# Substitutions in a nanobody against a Lewinellaceae T9SS protein

The target is a T9SS type A sorting domain-containing protein from Lewinellaceae.

Target sequence: MNVFPNPSDGRLNLVFPEGFEGGYLVRDLQGREIHKSGIISGSGPFEADLQELRSGVYFIQAVDEVTGKAYSAKFLIK

Starting nanobody (VHH), numbered sequentially rather than by an antibody scheme: QVQLQESGGGLVQAGGSLRLSCAASGSTLSRFIIGWYRQAPGKEREQVAGINRGGGTYYADSVKGRFTISRDNDTVYLQMNSLKPEDTAVYYCAAYLIRRGRRGGFDDYWGQGTQVTVSS

Modelled complex:
């Protein structure tokens, strides 16, 4: 899973491996869930508009229901 | 509110085997995608295995051929064979529920972990 740009102004692109089916969620440093996707299919790019979030470090976690593989990344909103 | 409990950890000599179990209280695991993770001292937590709802599996390269994930309705297992000192870690079970509908996405649930120690 690639997440860009990083740092971001809050507009993110997510690219997954081919055949991805699943979802993702975004958490802050305290582990609080602040955003979750609907069900997504394909490698992307998928756009996420997080411009309402304050500047800071966030974590994204995704899980692929086809393979059972999970992905994680850290990103910065400026 | 799903609570997960791992069991089966312990001390084993290199080359040995252990079988970890993960069970949920208050629910069955049949609707969940399940992952086994480990975290060694000073390292980031890593996924070592996963199993989808239909029985499809994922393994990290570092454990492929040595570890086997399996499931029934109530319990998920991690059979760990040919254990090495570098497999020493706290092992965690995670369960993911992916939901359809207007608030689709997923929820995750985590166990407290079980220690696995492999002596040389």
């Amino acid at each position: 899973m690639n997440v860009f740009p990083n740092p971001s102004d809050g507009r993110l692109n997510l690219v997954f491996p081919e055949g991805f089916e699943g979802g993702y969620l975004v958490r802050d440093l305290q582990g609080r869930e602040i955003h979750k996707s609907g069900i997504i299919s394909g490698s992307g790019p998928f756009e996420a508009d997080l411009q309402e979030l304050r500047s800071g470090v966030y974590f994204i976690q995704a899980v692929d229901e086809v393979t059972g593989k999970a992905y994680s990344a850290k990103f910065l909103i400026k | 509110q799903v609570q997960l409990q791992e069991s089966g950890g312990g001390l084993v000599q290199a080359g040995g085997s252990l079988r970890l179990s993960c069970a949920a209280s208050g629910s069955t695991l049949s609707r969940f995608i399940i992952g086994w993770y480990r975290q060694a001292p000073g390292k980031e937590r890593e996924q070592v295995a996963g199993i989808n709802r239909g029985g499809g599996t994922y393994y990290a390269d570092s454990v492929k051929g040595r570890f086997t994930i399996s499931r029934d309705n109530d319990t998920v297992y991690l059979q760990m064979n040919s254990l090495k000192p570098e497999d020493t870690a706290v092992y965690y079970c995670a369960a993911y529920l992916i939901r359809r509908g207007r608030r689709g996405g997923f929820d995750d649930y985590w166990g407290q972990g079980t220690q696995v120690t492999v002596s040389s």

All structures and binding effects described here are computed, and none has been checked by experiment.

## Round 1: G50N, I98V and D107G

What happens when the binder takes G50N in CDR2 with I98V and D107G in CDR3?

Prediction: Predicted affinity decreases sharply, and the starting sequence remains the working design. Originally, binder G50 grazes target T67 and G68, I98 rests against target G22 and I39, and D107 forms a salt bridge with target K36. The variant cannot be placed reliably, so crowding, reduced packing and the lost charge are all possible causes.

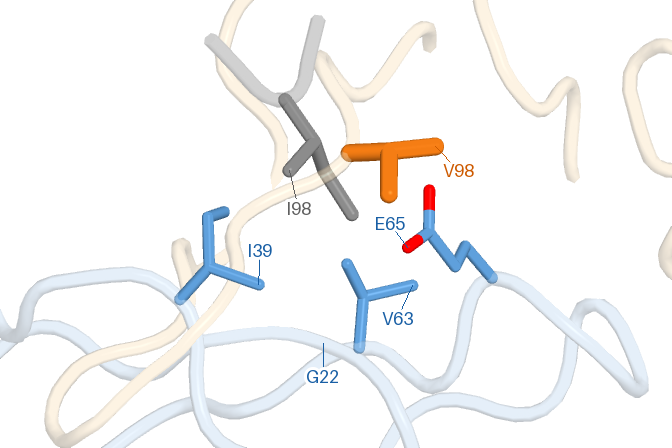
Binder I98V overlaid on the earlier pose, with the old side chain gray, the new one orange, and target G22, I39, V63 and E65 blue. Here and below, any dashes link polar atoms that lie close in one sampled model; the text follows the consensus of the predictions, so the two can differ.

## Round 2: N52R

How does N52R in CDR2 affect the binder?

Prediction: It is strongly disfavored by the calculation and is dropped. Binder N52 hydrogen-bonds to the backbone of target E65 and V66 and lies against V66. With arginine, no dependable binding arrangement emerges, perhaps because so long a side chain cannot fit this close to the target loop.

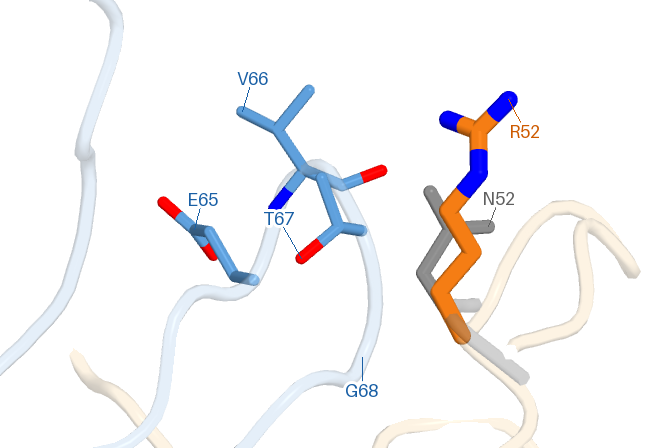
Binder N52R beside target E65, V66, T67 and G68.

## Round 3: G50Q

What does G50Q do on its own?

Prediction: The variant is predicted to bind much more weakly and is set aside. Binder G50 only brushes target T67 and G68, and glutamine leaves the complex uncertain. Glycine may suit this spot because there is little room for a side chain, which would also fit the result with asparagine in round 1.

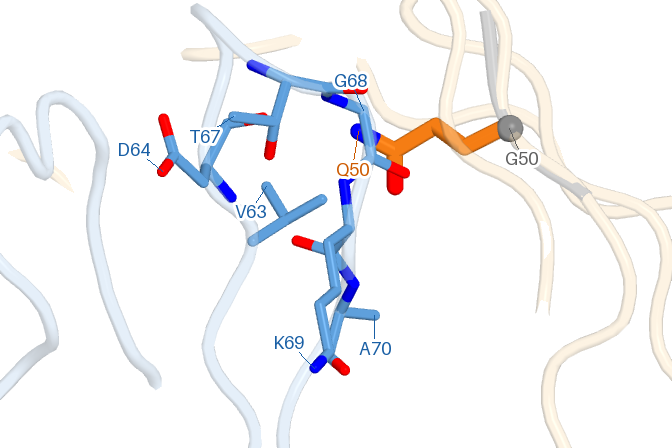
Binder G50Q overlaid on the earlier pose, near target V63, D64 and T67 through A70.

## Round 4: G104S

What follows from G104S in CDR3?

Prediction: Predicted affinity is essentially unchanged, and the working design keeps glycine. Binder G104 has marginal contact with target K36, while serine finds no lasting partner. The added hydroxyl appears to be tolerated without contributing.

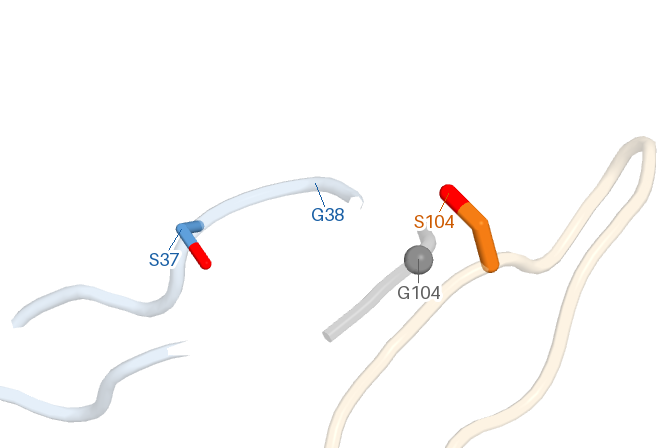
Binder G104S near target S37 and G38.

## Round 5: I33H

How does the binder respond to I33H in CDR1?

Prediction: The substitution is predicted to weaken binding greatly, so isoleucine stays. Binder I33 sits against target V63 and E65, whereas the histidine variant has no trustworthy placement. A flat, more polar ring is probably a poor substitute for a branched hydrocarbon beside the target's valine.

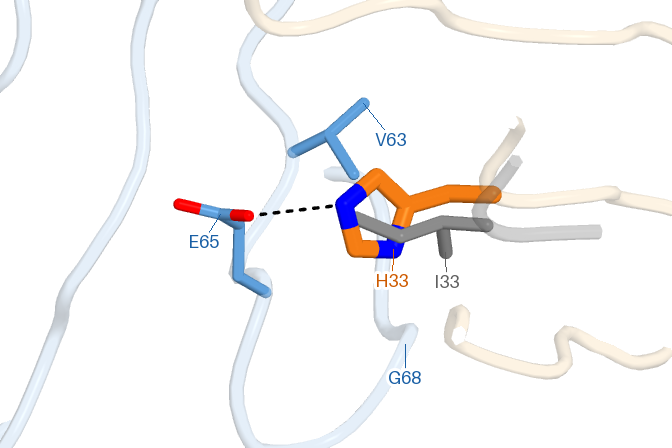
Binder I33H with target V63, E65 and G68.

## Round 6: R99K

What comes of R99K, which exchanges one positive CDR3 residue for another?

Prediction: Predicted affinity increases, and R99K enters the working design. Both side chains lie near the likewise positive target K36. Elsewhere, binder I33 gains contact with target G68, while Y96 loses its hydrogen bond to target Q61 and I98 its packing against target I39. These mixed changes do not clearly explain the gain.

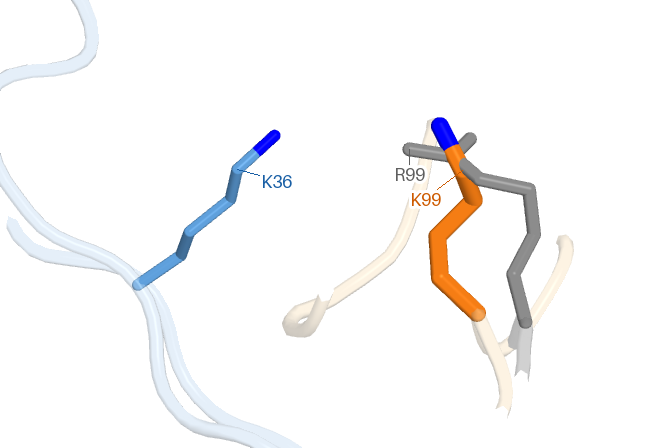
Binder R99K next to target K36.

## Round 7: N52L, Y58Q and R103D

What is the joint effect of N52L and Y58Q in CDR2 and R103D in CDR3?

Prediction: The combination is heavily disfavored by the calculation and is discarded. In the working design, binder N52 bonds to the target backbone at E65 and V66, Y58 leans on target K69, and R103 skims target K36. The variant yields no reliable complex. Leucine's side chain cannot hydrogen-bond and glutamine lacks tyrosine's broad ring, but no single cause can be isolated.

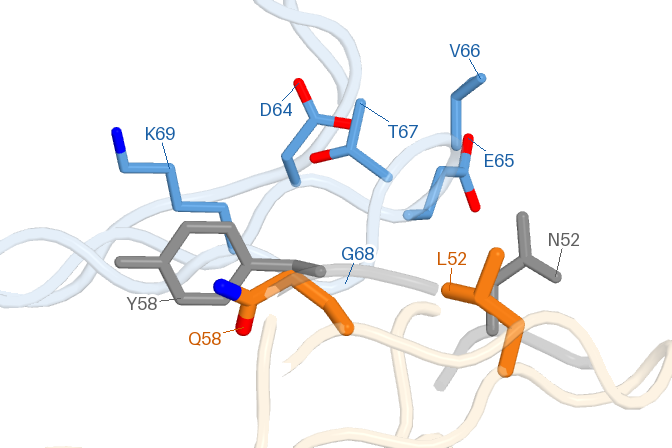
Binder N52L and Y58Q along target residues D64 through K69.

## Round 8: G101S

How does G101S in CDR3 fare?

Prediction: The variant is predicted to bind much more tightly and becomes the working design. Binder position 101 merely trades faint contact with target I39 for faint contact with S37 and G38. Its neighbors gain more: I98 meets target E65, R100 forms a salt bridge with that glutamate, and R102 makes a backbone hydrogen bond with target G38. Serine, less flexible than glycine, may encourage a loop shape that fits the target.

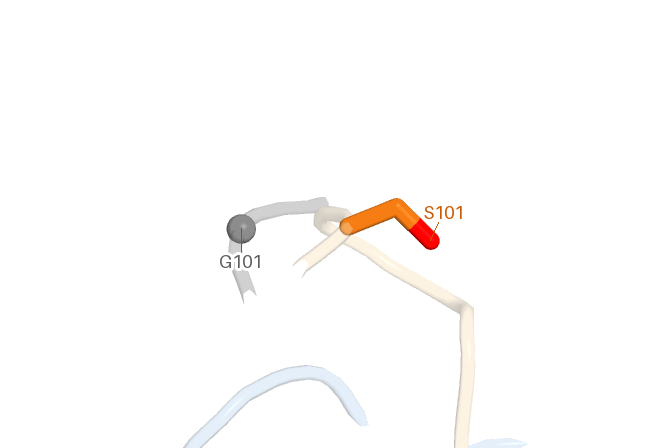
Binder G101S, with no target residue close enough to be drawn.

## Round 9: R103N

What happens when R103N removes a positive charge from CDR3?

Prediction: Computed binding stays about the same, and the substitution is not adopted here. Either residue only skirts target K36, S37 and G38. Binder Y58 loses a backbone hydrogen bond with target T67, and R100 its salt bridge with target E65, at no evident net cost.

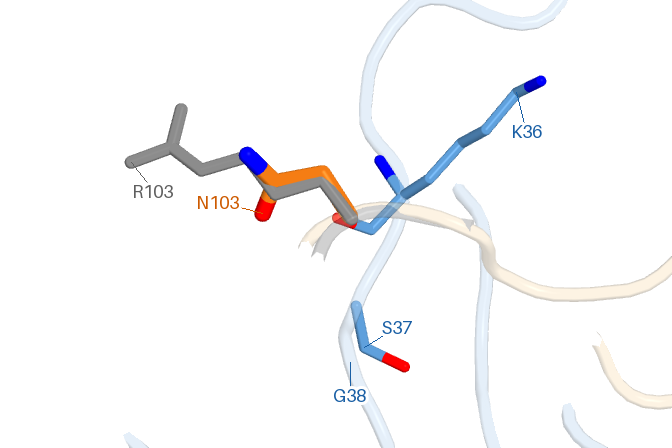
Binder R103N near target K36, S37 and G38.

## Round 10: N52S

What does the shorter polar side chain of N52S do?

Prediction: Predicted affinity decreases, and the working design is unchanged. Binder S52 preserves asparagine's packing and backbone hydrogen bond at target V66, but not its bond to the E65 backbone. Serine's shorter reach plausibly accounts for the loss in this setting.

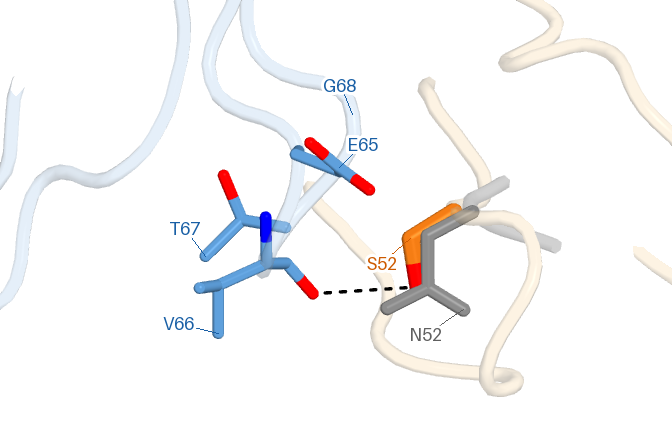
Binder N52S beside target E65, V66, T67 and G68.

## Round 11: K99R, R103Y and F106W

How do K99R, R103Y and F106W act together in CDR3?

Prediction: They are predicted to weaken binding substantially, and none is kept. Binder F106 covers target Y24, L25 and Q61 through V63. Tryptophan retains these, adding contact with target G23 and hydrogen bonds with Y24 and K36. However, R99 sits near the like charge of target K36, Y103 has no stable partner, and binder Y58, R102 and G104 lose backbone bonds to target T67, G38 and S37, respectively. Those losses may outweigh the local gains, though which substitution causes them is unresolved.

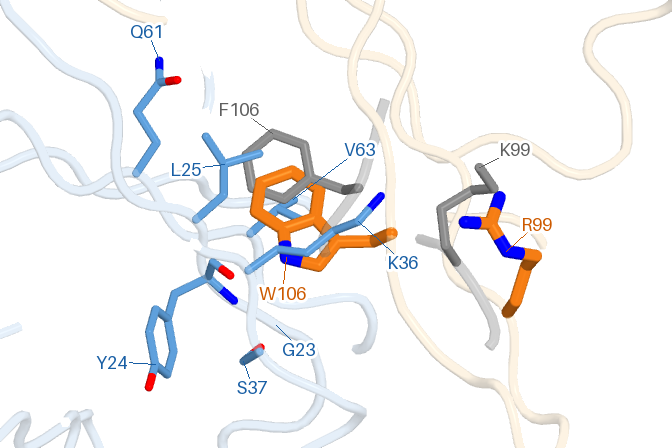
Binder F106W and K99R with target G23, Y24, L25, K36, S37, Q61 and V63.

## Round 12: I33V

What is the effect of I33V, which trims one carbon from CDR1?

Prediction: Predicted affinity decreases steeply, so I33 is retained. Valine touches the same target residues, V63, E65 and G68, and binder I98 gains contact with target V63. Yet the same backbone bonds disappear as in round 11. Isoleucine's full bulk may help seat the binder so that its other loops line up.

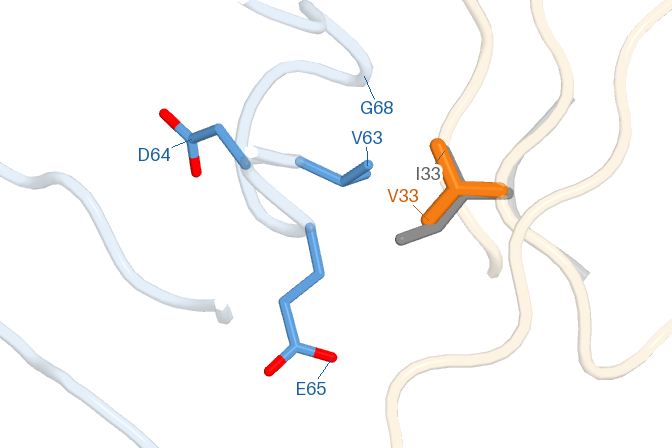
Binder I33V with target V63, D64, E65 and G68.

## Round 13: N52S, G54D and R103N

What results from combining N52S and G54D in CDR2 with R103N?

Prediction: The set is favored by the calculation, and all three join the working design. Binder S52 again bonds to target V66 but not E65, position 54 has no persistent target contact before or after, and N103 stays peripheral. Binder R102 loses its backbone bond with target G38, so the contacts do not explain the gain. Since N52S alone is disfavored and R103N alone is neutral, G54D or an interplay among the three may be responsible.

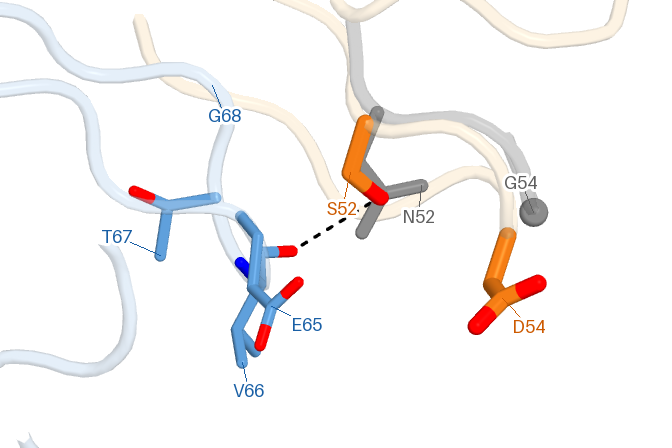
Binder N52S and G54D with target E65, V66, T67 and G68.

## Round 14: I98K

What happens when I98K puts a positive charge into CDR3?

Prediction: The binder is predicted to bind far more weakly, and isoleucine stays. Binder I98 nestles against target G22 and E65, while lysine only grazes I39 and E65. Binder R100 also loses its salt bridge with target E65, G105 its backbone bond with target S37, and F106 its contact with target Y24. The site appears to need nonpolar packing despite the nearby negative charge.

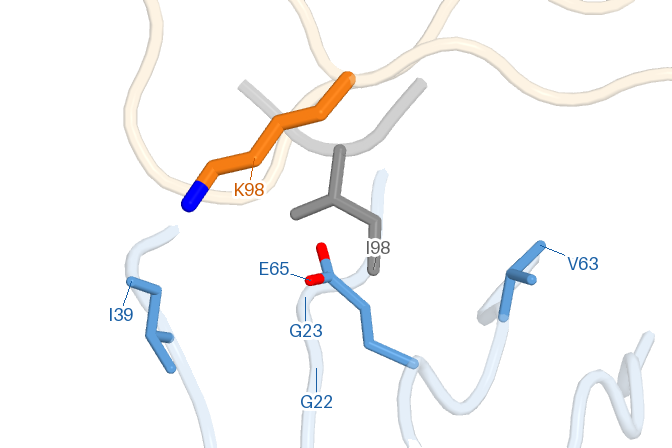
Binder I98K among target G22, G23, I39, V63 and E65.

## Round 15: R100K

How does R100K in CDR3 compare with the working design?

Prediction: The calculation shows no clear preference, and arginine remains. Binder R100 lies against target I39 and pairs with E65, whereas lysine holds no steady contact. Binder F106 also loses touch with target G23. As in round 9, the salt bridge seems dispensable, possibly because water competes for these charges.

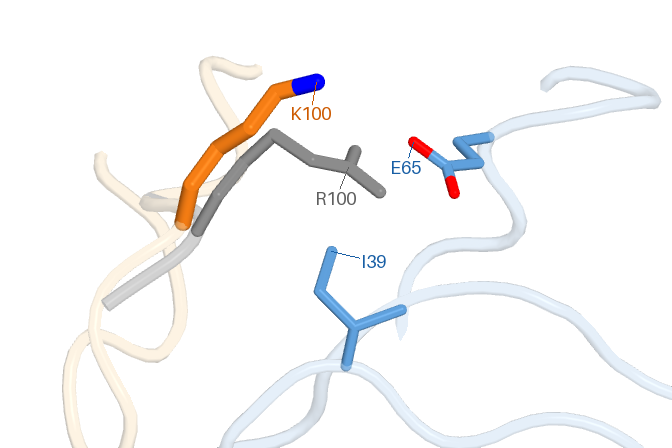
Binder R100K with target I39 and E65.

## Round 16: I51L, Y96V and F106E

What do I51L in CDR2 and Y96V and F106E in CDR3 do together?

Prediction: They are strongly disfavored by the calculation and are not carried forward. Beforehand, binder I51 scarcely reaches target T67 and G68, Y96 rests on target V63, and F106 spans the target strands at G23 through L25 and Q61 through V63. No credible complex emerges afterward. Removing both aromatic rings and putting a charge on a largely nonpolar patch is a likely cause, although the effects cannot be separated.

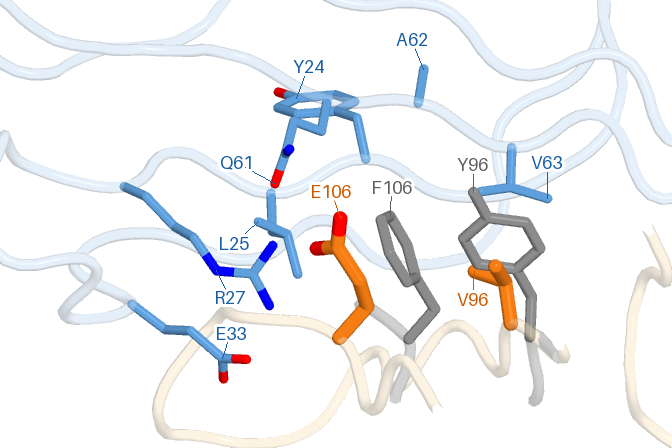
Binder F106E and Y96V overlaid on the earlier pose, with target Y24, L25, R27, E33 and Q61 through V63.

## Round 17: S52N, Y96E and I98E

What is the outcome of S52N together with Y96E and I98E?

Prediction: Predicted affinity decreases greatly, and the working design stands. Binder S52 bonds to target V66, Y96 contacts target V63, and I98 contacts target G22 and E65, but the variant's placement is uncertain. Asparagine at position 52 is accommodated in earlier designs, so suspicion falls on the glutamates, which replace packing surfaces with negative charge near target E65.

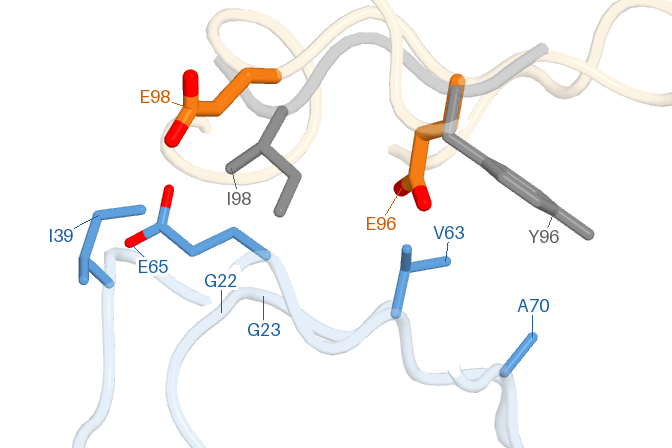
Binder I98E and Y96E overlaid on the earlier pose, with target G22, G23, I39, V63, E65 and A70.

## Which design comes out best?

The working design from round 13 carries N52S, G54D, R99K, G101S and R103N. It is predicted to bind much more tightly than the starting nanobody, and its interface is modeled with confidence.

Final sequence: QVQLQESGGGLVQAGGSLRLSCAASGSTLSRFIIGWYRQAPGKEREQVAGISRDGGTYYADSVKGRFTISRDNDTVYLQMNSLKPEDTAVYYCAAYLIKRSRNGGFDDYWGQGTQVTVSS

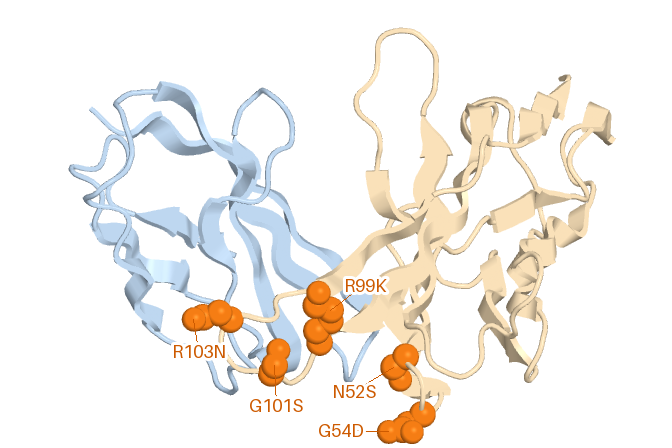
The whole final complex, with the target pale blue, the binder pale orange, and side chains that differ from the start as orange spheres.

## What does this target want from a binder?

The predictions favor nonpolar packing around target V63 and the neighboring strand. Isoleucine at binder positions 33 and 98 has the clearest support, and even valine falls well short at 33. Aromatic Y96 and F106 complete this surface, although they are only changed in combinations.

Along target E65 through A70, the models favor glycine at binder position 50 and a compact hydrogen-bonding residue at 52. Binder Y58 and framework Q47 also bond to this backbone, and D108 pairs with target R27, though Q47 and D108 are never varied. In CDR3, lysine at 99 and serine at 101 are preferred despite little direct contact, and the final loop bonds to target S37 through the backbones of G104 and G105.

The calculations argue against long side chains at binder positions 50 and 52, and against charges in place of the nonpolar packing residues. They also suggest judging a substitution by the whole interface, since extra local contacts can come with lost backbone bonds elsewhere.